# Pairing a minibinder with the first strand of a thioesterase

A phenylalanine marks the site on this Flavobacteriales thioesterase. It sits on the target's first strand, flanked by lysines and a glutamate, with a helix nearby. The starting binder was an 81-residue miniprotein. None of the binders here was made or assayed, so all structures and binding effects are predictions.

Target: MKKFEKTFFASWTDLDPNWHVANHNYIKYAADTRVSFFSVIMLDKDKFEDLQIGPVLFYEHMHYYREILMGVEFNVNIEIDGYSEDGKFFSMFQNFYDNQGNHLAHLDLAFGIIDRRTRKLTSMPDTSFEILKKAPKSKTFKILRKEDMRKHGKFPEKNNRQ

Starting binder: MYRVTEKLILVMSETEVKATVILKDGDDRAEYEIRLTKDSKGEWMEPEIKLVSSSSLTPEDKKNIARQLKGITDRVMKKYG

Modelled complex:
Amino acid sequence: MKKFEKTFFASWTDLDPNWHVANHNYIKYAADTRVSFFSVIMLDKDKFEDLQIGPVLFYEHMHYYREILMGVEFNVNIEIDGYSEDGKFFSMFQNFYDNQGNHLAHLDLAFGIIDRRTRKLTSMPDTSFEILKKAPKSKTFKILRKEDMRKHGKFPEKNNRQ
Amino acid sequence: MYRVTEKLILVMSETEVKATVILKDGDDRAEYEIRLTKDSKGEWMEPEIKLVSSSSLTPEDKKNIARQLKGITDRVMKKYG
């Protein structure tokens, strides 16, 4: 697989008061593209249900470069930025482009696969993981370690300020 | 009238592109899968087009959809040819 991208058309229901795509809808388009990607790697909704596993996001870090106007055709891609050897942790870039090749946004994200029964991370099924390894890779691709999943330095803290 | 609302493009290799196209007309929906392959000389073969699922499609809907799918396949073959 040399390239993976999904094309969208901005509709009026996706716009903010300034007639541009609202920021939360960038996440929606990116998530939609990932759902299509999981289906292509043989890990669709039915497979998640059969295996009692599911994806869990650790972070999403979005950069906005250009606004998306009503009626503009744009695409969202997927590039694998890393995975762990055991197939438990993954990072991706998703880039938004218009028809002219202008860079509209960049999403840096990480996720893992959770076992719904144990509530612990588990490995992606081997068949899906082997397909994912053949997906397009970023220029910064690397084999991930657990500490790479917290690269933004954010950790949960108990709220003691009540 | 049905119009394209989503298009998924997978460039599998130098010789193979897959596409999924979703068209909508109000609440009505049609989904097609397209496979484009090159022969041993590097020339595009006839596109393989499959209807995956749809609402009710009239003969006029099918003609309109076929025209839009031809436009998509032509553009993909030009871009990746």

The binder's first strand paired with the target's through backbone hydrogen bonds, while binder L8 and L10 lay against that phenylalanine, F4. Each design was built from and compared with the best so far, called the reference. All mutations were in the binder.

## The middle of the paired strands

The first design carried I9->T, at a residue whose backbone bonded to target E5. It ranked better and became the reference. The backbone bond remained, although binder K7 lost its salt bridge to target E73. Threonine keeps the branched shape that strands favor and may suit a charged neighbor better than isoleucine does.

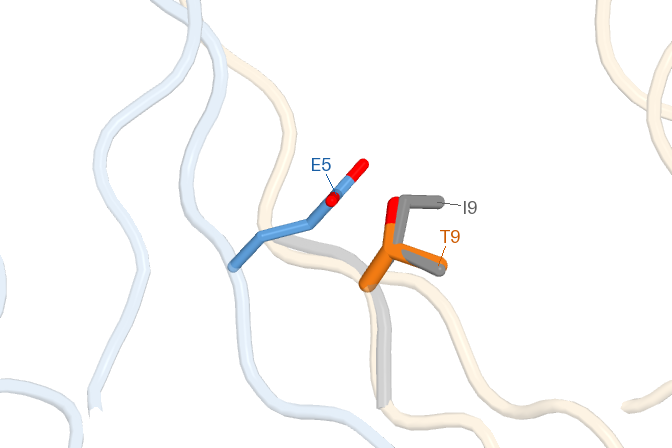
I9->T beside target E5, with the old side chain gray, the new one orange and target residues blue. These views use one predicted model apiece and draw its polar contacts as dashes; the text follows the consensus of the predictions, so the two can differ.

Next came E6->K/K7->V. Binder E6 formed a salt bridge with target K6 despite lying near target D32, and binder K7 paired with and rested on target T7. This design ranked far worse, and no reliable complex emerged. Placing lysine opposite lysine probably replaced attraction with repulsion, though the valine may share the blame.

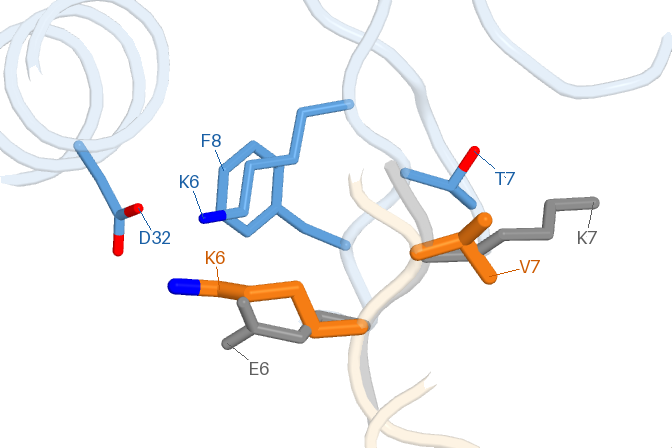
E6->K/K7->V overlaid on the earlier pose, with target K6, T7, F8 and D32.

K7->R/K79->R changed the lysine against target T7 and a helix lysine close to the like-charged target K3. The prediction was essentially level, so the reference stayed. The arginines formed salt bridges with target E73 and E5, respectively, while binder M12 lost its backbone bond to target M1. Extra salt bridges brought no net gain.

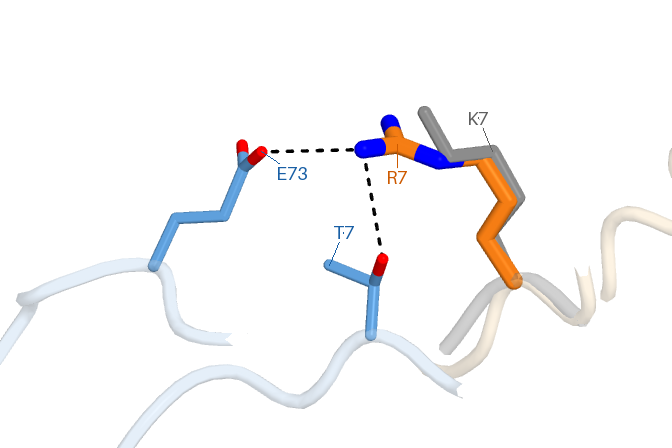
K7->R with target T7 and E73.

E6->D/L10->M altered the partner of target K6 and a leucine touching target F4 and V40. The pair was predicted to be tolerated, without benefit, and was not kept. Both residues preserved their contacts, plausibly because charge and hydrophobicity were conserved, though binder M12 again lost its backbone bond.

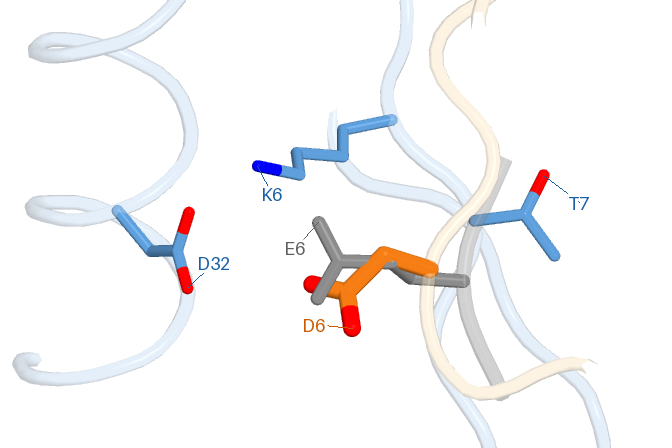
E6->D with target K6, T7 and D32.

In T9->S/S13->Q, the threonine had been backbone-bonded to target E5, and the serine had only grazed target K2. The design came out far behind in the prediction, with no dependable binding pose. Losing the branched side chain may have loosened the strand, but the glutamine's effect could not be separated.

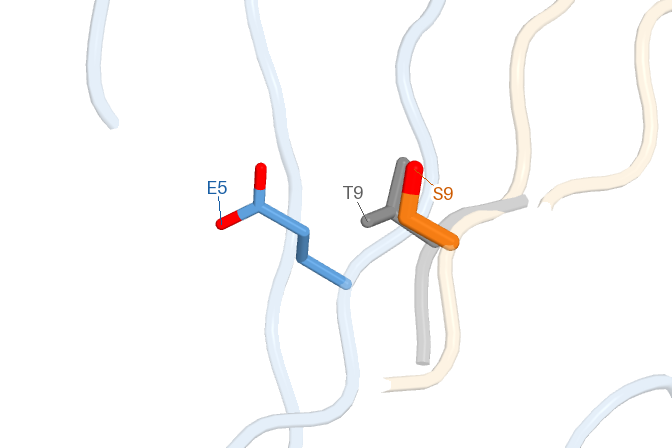
T9->S overlaid on the earlier pose, with target E5.

## Along the strand to its ends

K7->L/E14->D replaced the lysine on target T7 and a loop glutamate with no stable target contact. This design was expected to be a stronger binder and became the reference. L7 kept the contacts with T7, D14 formed a salt bridge with target K2, and binder R75 formed another with target E73. Binder M12's backbone bond disappeared, as did the like-charge approach of binder K79 to target K3. Better charge matching may explain the gain.

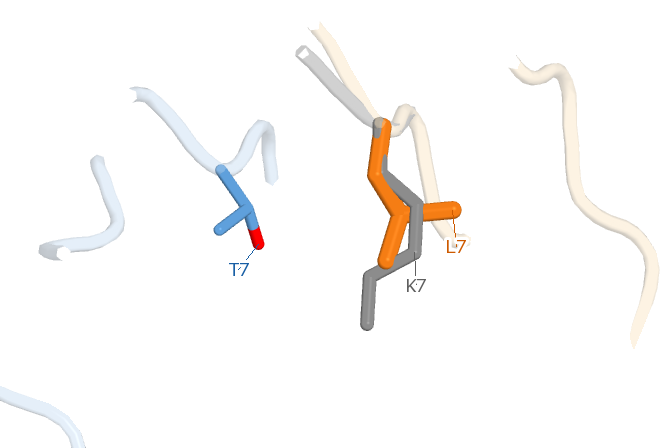
K7->L against target T7.

V4->Y/V11->Y enlarged two valines: the first brushed target F9, while the second paired with target K2 and K3 and lay against K3. The design underperformed in silico, even though Y4 packed against F9 and hydrogen-bonded to target E73, and Y11 bonded to target E5. Binder Y80 lost its own bond to E5, and binder K79 approached K3 again, so the new rings may have displaced useful interactions.

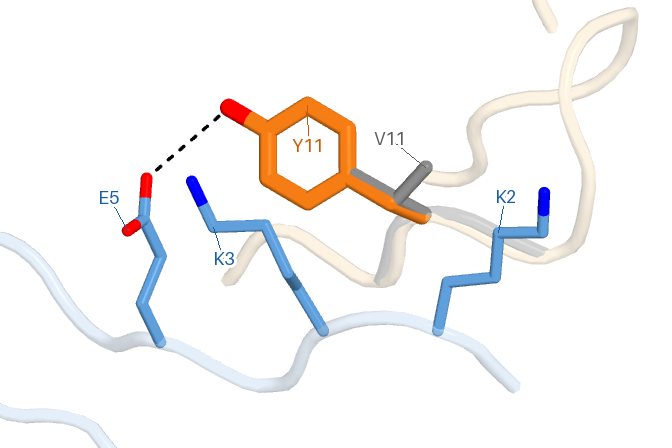
V11->Y with target K2, K3 and E5.

V4->P/L10->I revisited the valine near target F9, along with the leucine on target F4 and V40. It came out ahead in the prediction, and both mutations were carried forward. P4 settled against F9, and I10 added target M1 to its contacts, while binder L8 lost touch with target K6. Closer hydrophobic packing at both ends of the strand was a likely reason.

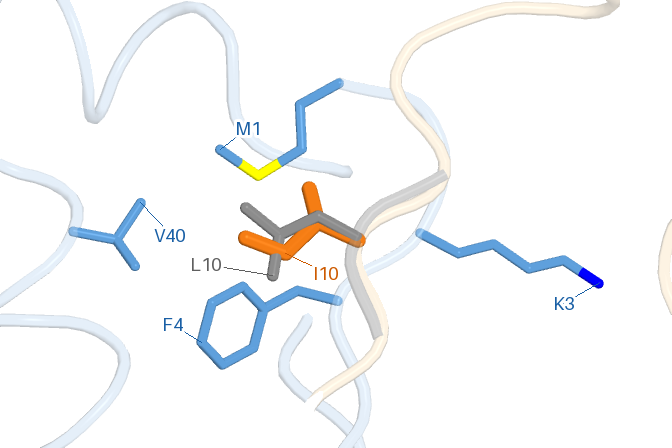
L10->I with target M1, K3, F4 and V40.

E6->S/M12->E changed the acid paired with target K6 and a methionine only loosely touching target M1 and K2. It ranked about the same and was set aside. The new residues made only glancing contacts, and binder L7 no longer rested on target T7. The salt bridge was apparently dispensable here, perhaps because removing it also relieved repulsion from target D32.

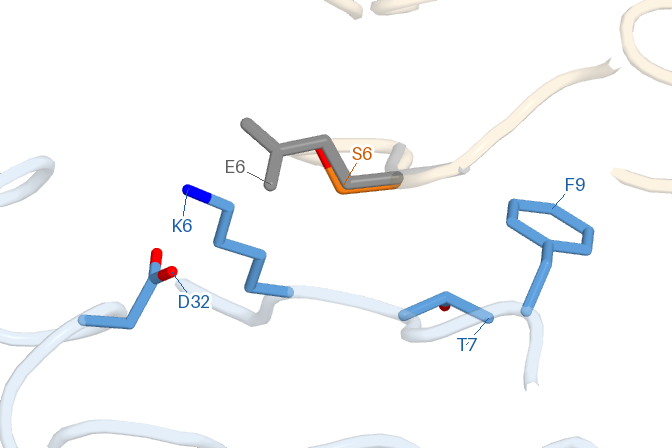
E6->S with target K6, T7, F9 and D32.

M12->E/V21->L combined the same mutation near target M1 and K2 with one on the binder's second strand, where V21 made no lasting target contact. This design outperformed the reference in silico and replaced it. E12 remained peripheral, L21 made no stable contact either, and binder L7 lost its packing on target T7. The contacts did not explain the gain.

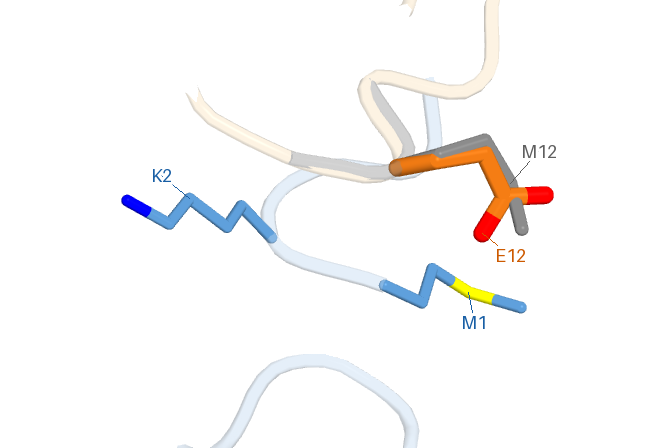
M12->E near target M1 and K2.

## The helix and the strand's side chains

I72->A/Y80->L altered two helix residues. I72 skimmed target F9, whereas Y80 lay against target K3 and hydrogen-bonded to target E5. The result was expected to be a weaker binder. Neither replacement held a target contact. Losing the tyrosine's ring and hydroxyl was a plausible cause, although the alanine could also have weakened the binder's own packing.

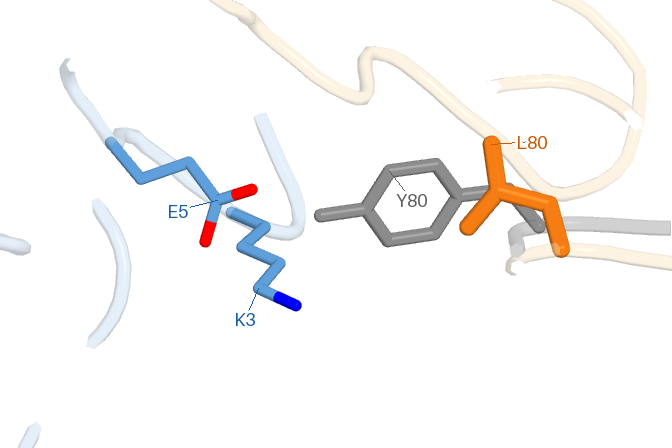
Y80->L with target K3 and E5.

In I10->V/S13->D, the isoleucine had touched target M1, F4 and V40, and the serine had just reached target K2. The design performed on a par with the reference in silico and was not adopted. The shorter V10 lost V40 but retained M1 and F4, which may have sufficed, and D13 formed no salt bridge.

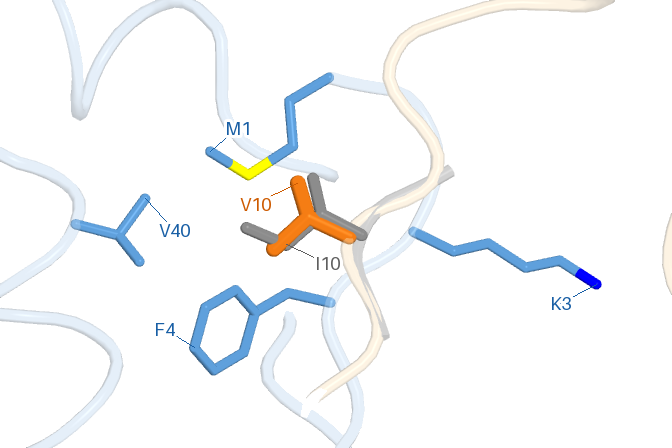
I10->V with target M1, K3, F4 and V40.

L7->K/T9->I restored two starting residues, at positions backbone-bonded to target T7 and E5. The reversion was predicted to be severely damaging. Both bonds survived, and both side chains packed against those partners. However, binder T5 lost its backbone bond to target F9, binder R75 its salt bridge to target E73, and binder Y80 its packing on target K3. The result agreed with the earlier preference for T9, though the lysine may have contributed.

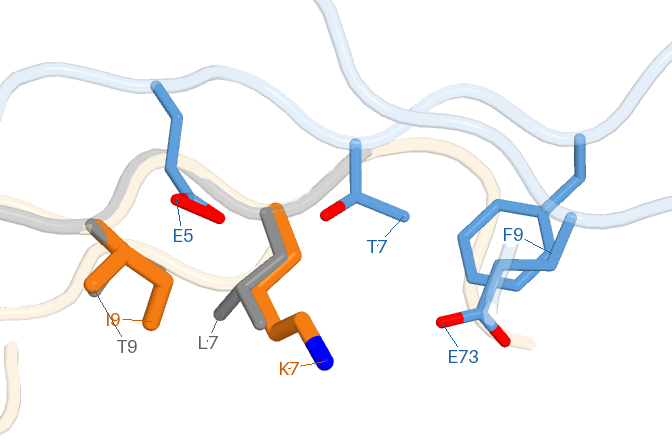
L7->K/T9->I with target E5, T7, F9 and E73.

P4->G removed the ring that rested on target F9. On its own, this mutation ranked worse. Glycine made only slight contact with F9, suggesting that proline helped through packing, backbone rigidity or both.

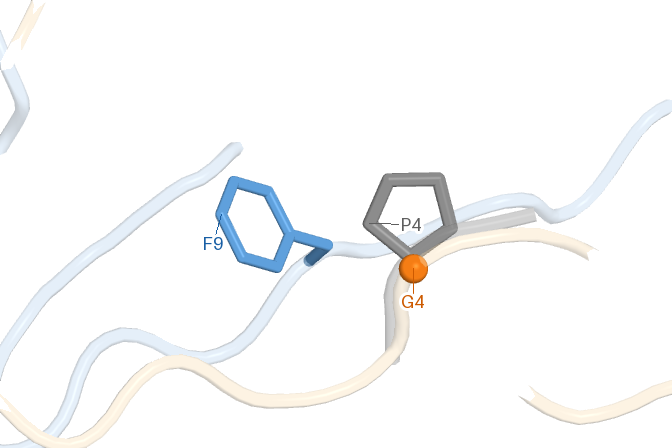
P4->G beside target F9.

E12->M reversed an earlier mutation at the fringe of target M1 and K2. It was predicted to be neutral, and E12 stayed. Methionine made equally faint contacts. The earlier gain therefore probably came from V21->L, perhaps through packing within the binder.

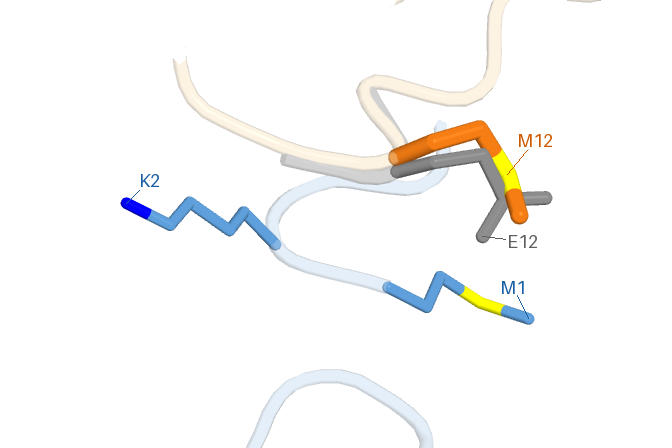
E12->M near target M1 and K2.

L7->D/Y80->K put charges in place of the leucine paired with target T7 and the tyrosine contacting target K3 and E5. The design ranked far worse, and no trustworthy complex was found. Aspartate is poorly suited to strands, and lysine could repel K3, so either mutation might have been responsible.

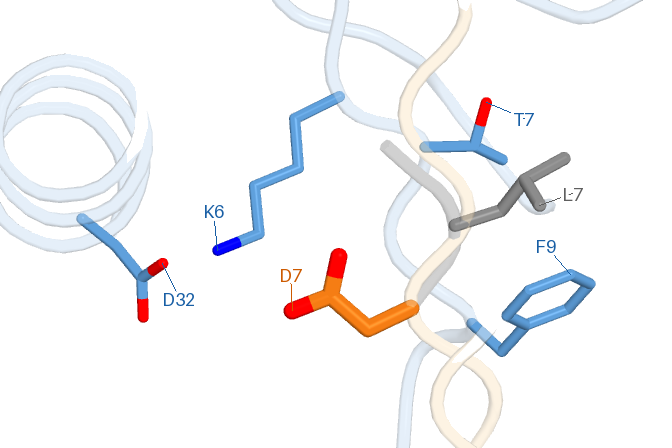
L7->D overlaid on the earlier pose, with target K6, T7, F9 and D32.

## The whole interface

The best design carried V4->P/K7->L/I9->T/L10->I/M12->E/E14->D/V21->L. It ranked far better than the starting binder, and its interface was predicted with confidence.

Best design: MYRPTELLTIVESDTEVKATLILKDGDDRAEYEIRLTKDSKGEWMEPEIKLVSSSSLTPEDKKNIARQLKGITDRVMKKYG

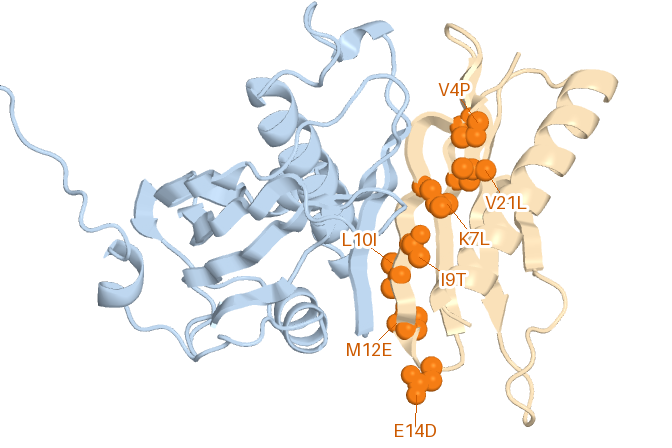
The final complex, with the target pale blue, the binder pale orange and side chains that differ from the start as orange spheres.

The predictions favored a continuous strand pairing, with binder positions 5, 7, 9 and 11 bonded to the backbone of target F9, T7, E5 and K2/K3. Along the binder strand, they favored threonine over isoleucine at 9, proline over glycine at 4 against target F9, and hydrophobic side chains at 8 and 10 over target F4. Leucine suited position 7, while position 12 was permissive.

Around the strand, the favored design placed binder E6 and D14 by target K6 and K2, binder R75 and K79 by target E73 and E5, and binder Y80 against target K3 and E5. Adding contacts did not reliably help. The predictions argued against lysine at binder position 6, aspartate at 7, serine at 9, tyrosines at 4 and 11, and replacing Y80, although each was seen only alongside another mutation.